A glycine lies exposed on one helix of this site, and its lack of a side chain leaves a shallow hollow between a leucine and a run of acidic residues. The target is the MmcQ/YjbR family DNA-binding protein from Fructilactobacillus lindneri, and the binder is a helical minibinder of 88 residues. All structures and outcomes here come from computation, with no affinity measured.

Target sequence: MITKKEVLDYVNDAYDTKPAYIFKKFPDYCVLKHTSNGKWYGIIMNVPEVKLGINGTAENYVIDLKVQKELVGLLQSKKGIFPAYHMNKEHWISVDLDIYENFKELKGLIDESYDLTS

Starting binder: QPPSDPILYFFLFVLELRRAVRGKQPEEVLEELRARALRAFGKASSEERRLMLRMLRKLAHRNRKDPRLAKVLARMLEEMERMEERRQ

That glycine is the target's G108. From the binder's first helix, L15 rests over it, I7, L8 and F11 cover the target's L71, L74 and L75, and R18, R19 and R22 face the target's acidic D111, E112 and D115. From the binder's third helix, R54 and K58 pair with target E70, and R62 with target E112. Each step mutates the current lead, meaning the best design so far, and is compared with it.

Step 1 changes R to E at position 18, R to Q at 54, K to R at 58 and R to N at 62. Predicted binding is much weaker. The variant has no reliable pose, so only the old contacts can guide us. Binder R18 forms salt bridges with target E112 and D115, which would probably repel a glutamate, and the neutral replacements at 54 and 62 remove more complementary charge.

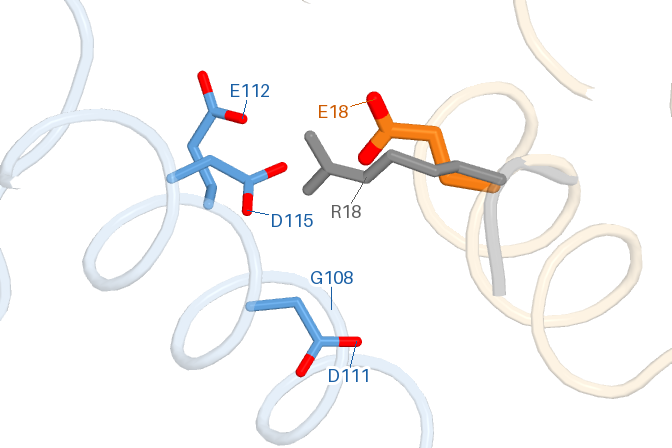
R to E at position 18, overlaid on the earlier pose near target G108, D111, E112 and D115, with the old side chain gray, the new one orange and target residues blue. Here and below, any dashes link polar atoms that lie close in one sampled model; some don't hold up in repeat predictions, and the text doesn't count them.

Step 2 tries F to P at position 11 with R to L at 22, and the modelled interface deteriorates sharply, leaving no dependable placement. In the lead, F11 lies against target L71 and E112, while R22 pairs with target D115. Proline offers less surface and tends to disrupt helices, and leucine cannot form a salt bridge, so either could be responsible.

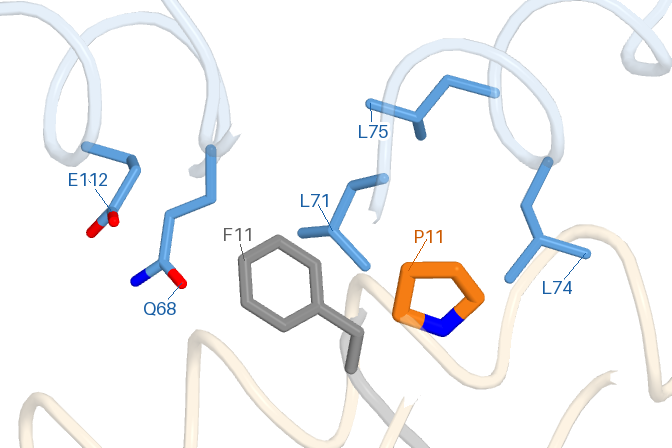
F to P at position 11, with target Q68, L71, L74, L75 and E112.

Step 3, R to M at position 19 and R to V at 62, is predicted to impair binding. Binder R19 has a hydrogen bond to target Y10 and a salt bridge to D111, whereas methionine only rests against target K107 and G108. Valine at 62 touches target D115 but gives up the pairing with E112. New contacts elsewhere, including a hydrogen bond from binder R18 to the target's G108 backbone, apparently fail to compensate.

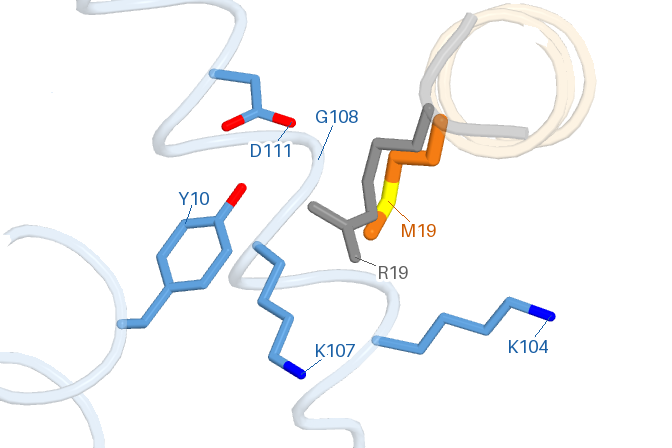
R to M at position 19, with target Y10, K104, K107, G108 and D111.

In step 4, L to V at position 8 comes with R to Q at 18. Predicted affinity is far lower, and no trustworthy pose emerges. Valine shortens a side chain that meets target L75 and K78, and glutamine removes the charge facing target E112 and D115. The lost charge seems the likelier cause, since even a polar amide cannot replace a salt bridge.

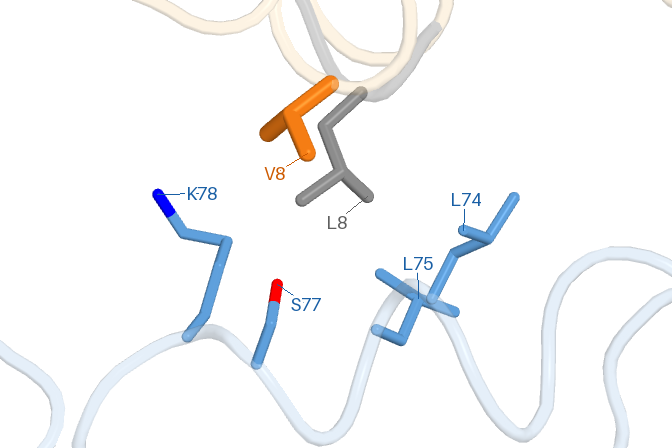
L to V at position 8, overlaid on the earlier pose beside target L74, L75, S77 and K78.

Step 5 makes R to Q at position 19 and R to H at 62, and predicted binding is weaker. Binder Q19 hydrogen bonds to the backbone of target K104 but no longer reaches Y10 or D111. Binder H62 only grazes target D115 and L116, without arginine's bridge to E112. As in step 3, largely neutral side chains seem a poorer match for this acidic surface.

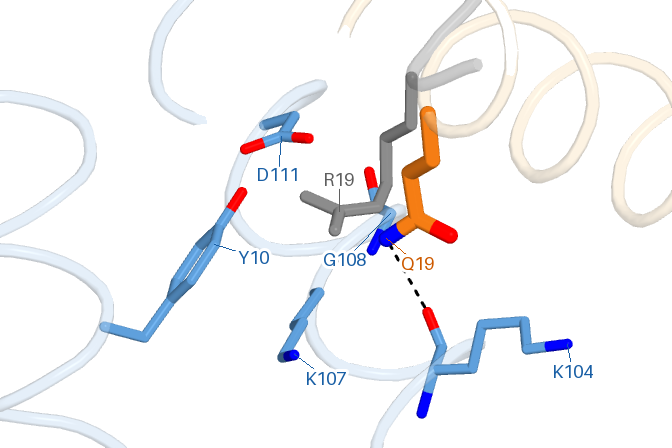
R to Q at position 19, with target Y10, K104, K107, G108 and D111.

Step 6 combines L to T at position 15 with R to Y at 19. The modelled interface deteriorates badly, and the binder cannot be placed with confidence. Its L15 normally covers target G108, L109 and E112, where a smaller, more polar threonine would probably fit less snugly. Tyrosine also removes the charge that pairs with target D111.

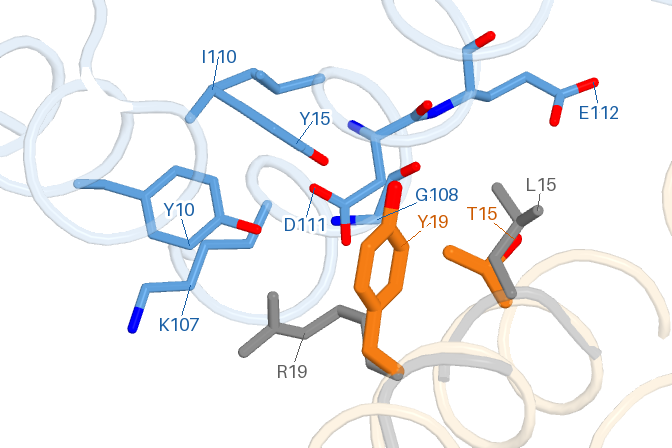
R to Y at position 19 and L to T at 15, overlaid on the earlier pose near target Y10, K107, G108, D111 and E112.

With F to S at position 11 and L to V at 15, step 7 gives far lower predicted affinity. There is no reliable complex to inspect, but both mutations shrink side chains at the middle of the interface. They plausibly leave target L71, G108 and L109 poorly covered.

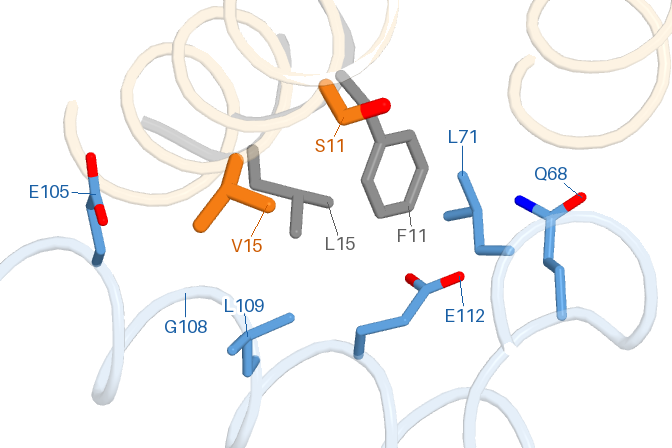
L to V at position 15 and F to S at 11, overlaid on the earlier pose near target L71, G108, L109 and E112.

Step 8 pairs L to V at position 8 with K to R at 58. Predicted binding is stronger, and both mutations enter the current lead. Binder V8 keeps the contacts with target L75 and K78 and adds L74. Binder R58 retains the salt bridge to target E70 and adds a hydrogen bond to Q68, while binder L12 now reaches target L109. Neither mutation can claim the gain alone, but valine's acceptance here points further to position 18 as the problem in step 4.

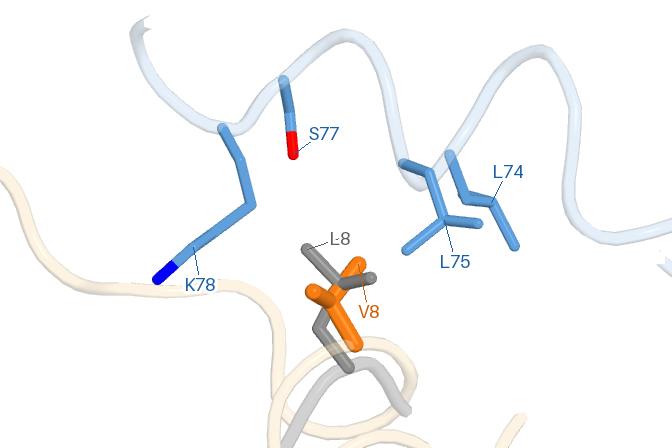
L to V at position 8, with target L74, L75, S77 and K78.

Step 9 introduces D to Q at position 5, V to M at 8, L to V at 12 and R to H at 22. The set is predicted to impair binding severely, with no convincing pose. In the lead, L12 spans target K78, E105 and L109, which valine may be too short to do, and histidine probably forfeits the bridge to target D115. The effects at positions 5 and 8 cannot be separated from these.

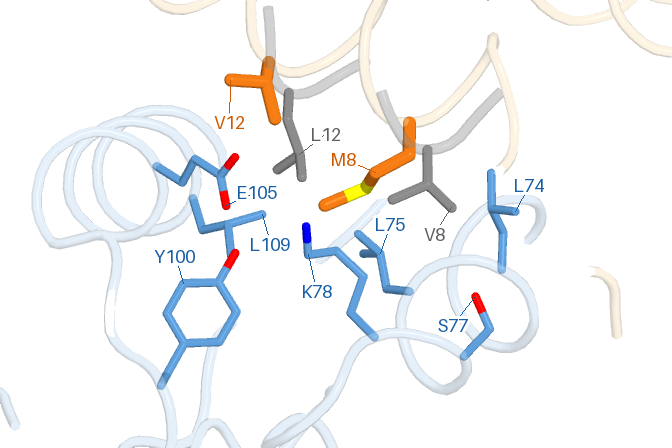
V to M at position 8 and L to V at 12, with target L74, L75, K78, E105 and L109.

Step 10 changes D to G at position 5, I to T at 7, L to F at 12 and R to W at 62, and predicted affinity is lower. Binder F12 adds contact with target L75, and binder T7 still meets target L74, though with a more polar side chain. Glycine loses only a faint contact. Tryptophan keeps target L116 but drops the bridge to E112, and binder R58 loses its hydrogen bond to target Q68. These losses may outweigh the extra packing.

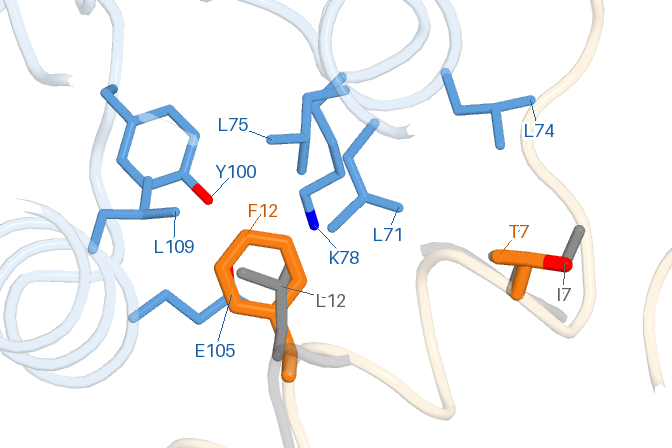
L to F at position 12 and I to T at 7, with target L71, L74, L75, K78, E105 and L109.

In step 11, D to F at position 5 and R to E at 18 make predicted binding much weaker. The variant finds no dependable pose. Since binder D5 merely brushes target L74 and S77, the simpler explanation is again a negative charge facing target E112 and D115.

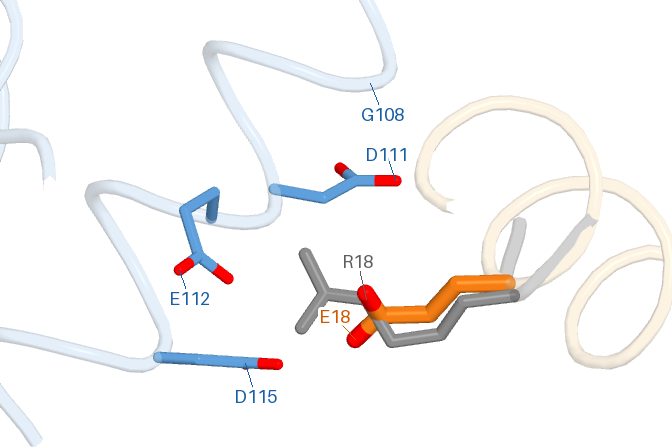
R to E at position 18, overlaid on the earlier pose near target G108, D111, E112 and D115.

Step 12 tries L to I at position 15 and R to F at 62, and the modelled interface deteriorates greatly. Binder I15 still covers target G108 and L109, and binder F62 still meets target L116, but both positions lose target E112. Binder L12 also slips off target L109. Isoleucine branches closer to the backbone than leucine, so shape may matter here alongside the charge lost at 62.

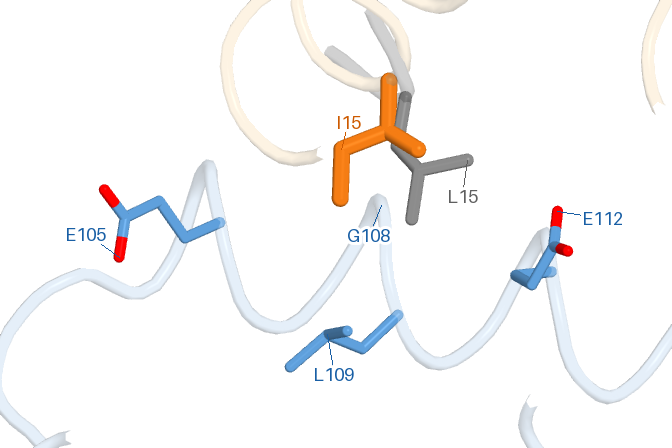
L to I at position 15, with target E105, G108, L109 and E112.

Step 13 brings L to N at position 12, L to R at 15, R to E at 19 and R to W at 62. Predicted affinity is far lower, with no credible placement. Polar side chains replace the leucines that cover target L109, a glutamate would sit near target D111, and the bridge from position 62 to target E112 goes. Any of these could contribute.

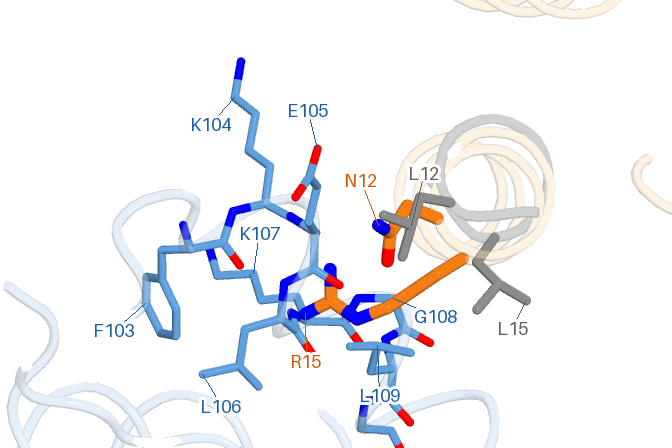
L to R at position 15 and L to N at 12, overlaid on the earlier pose along target F103 through I110.

Step 14 makes M to V at position 55 and R to H at 58. The modelled interface improves, and this variant becomes the current lead. Valine sits against target L71 as methionine did. Histidine gives up the salt bridge to target E70 and the hydrogen bond to Q68, which it now only skims. The contacts do not explain the gain, though they suggest that a salt bridge from position 58 is dispensable.

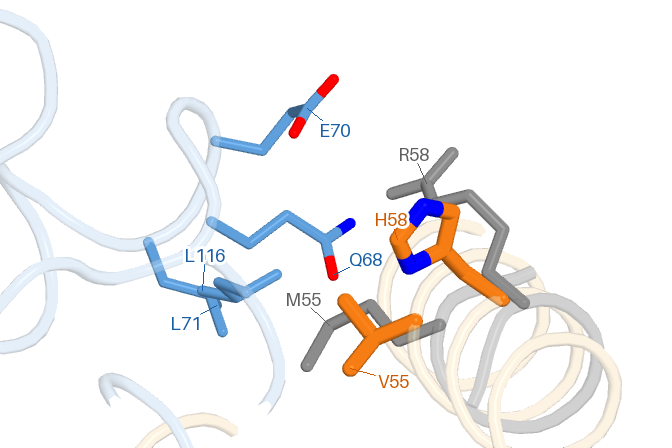
M to V at position 55 and R to H at 58, with target Q68, E70, L71 and L116.

Step 15 applies R to M at position 19 and R to V at 62 to this lead, and predicted binding is much weaker. The same pair kept a pose in step 3 but has no reliable one here. Losing the arginines' links to target Y10, D111 and E112 is the likely cause, although why it costs more now is unclear.

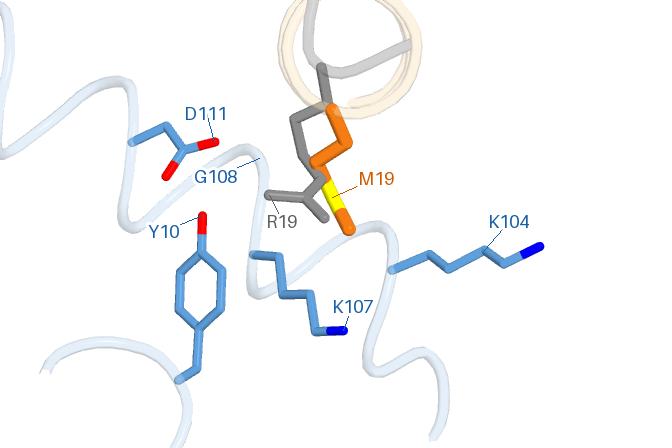
R to M at position 19, overlaid on the earlier pose near target Y10, K104, K107, G108 and D111.

Step 16 changes D to E at position 5, L to F at 12, E to D at 31 and R to K at 54. Predicted affinity is higher, and all are kept. Binder F12 adds target L75 to leucine's contacts with K78, E105 and L109. Binder K54 forms a salt bridge with target E70, where the lead's arginine had no stable contact, and binder H58 settles against target Q68. Binder E5 only grazes target S77, and binder D31 has no lasting contact. Positions 12 and 54 are thus the likelier contributors, and the loss in step 10 may have come from phenylalanine's companions.

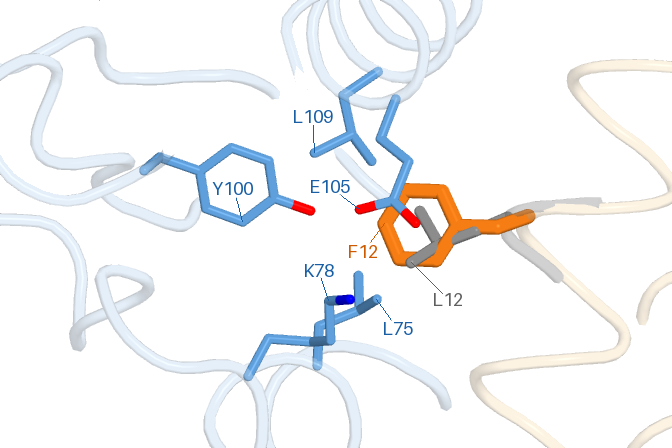
L to F at position 12, with target L75, K78, Y100, E105 and L109.

The step 16 design is the best overall, with a confidently modelled interface and far stronger predicted binding than the start. It differs from the starting binder at E5, V8, F12, D31, K54, V55 and H58.

Final binder: QPPSEPIVYFFFFVLELRRAVRGKQPEEVLDELRARALRAFGKASSEERRLMLKVLRHLAHRNRKDPRLAKVLARMLEEMERMEERRQ

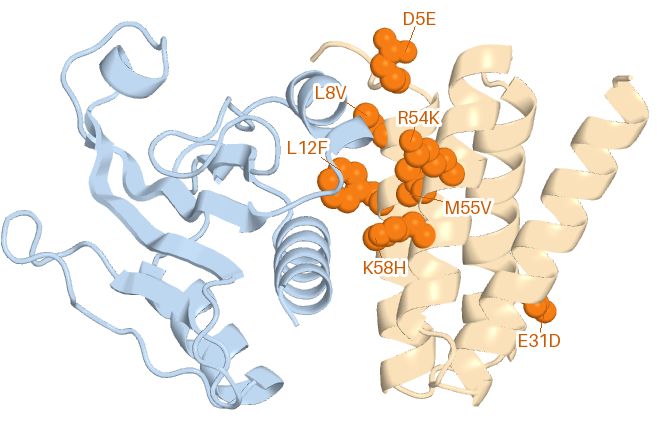
The whole final complex, with the target pale blue, the binder pale orange and side chains that differ from the start as orange spheres.

The predictions favor a binder helix with a hydrophobic stripe followed by a positively charged stretch, though no mutation was tested alone and each position's role is an inference. On the stripe, they favor leucine at 15 over target G108 and phenylalanine at 11 against target L71 and L75. Binder I7, V8 and F12 extend that cover across target L74, L75 and L109. Arginines at binder positions 18, 19, 22 and 62 suit the target's D111, E112 and D115, while binder E16 pairs with target K104. The edge around target Q68, E70 and L71 appears more tolerant, and accepts binder K54, V55 and H58.

The predictions disfavor proline or serine at binder position 11, and smaller, beta-branched or charged residues at 15. They also argue against neutral or acidic side chains opposite the target's acidic run: every variant that replaces binder R18, R19, R22 or R62 has weaker predicted binding.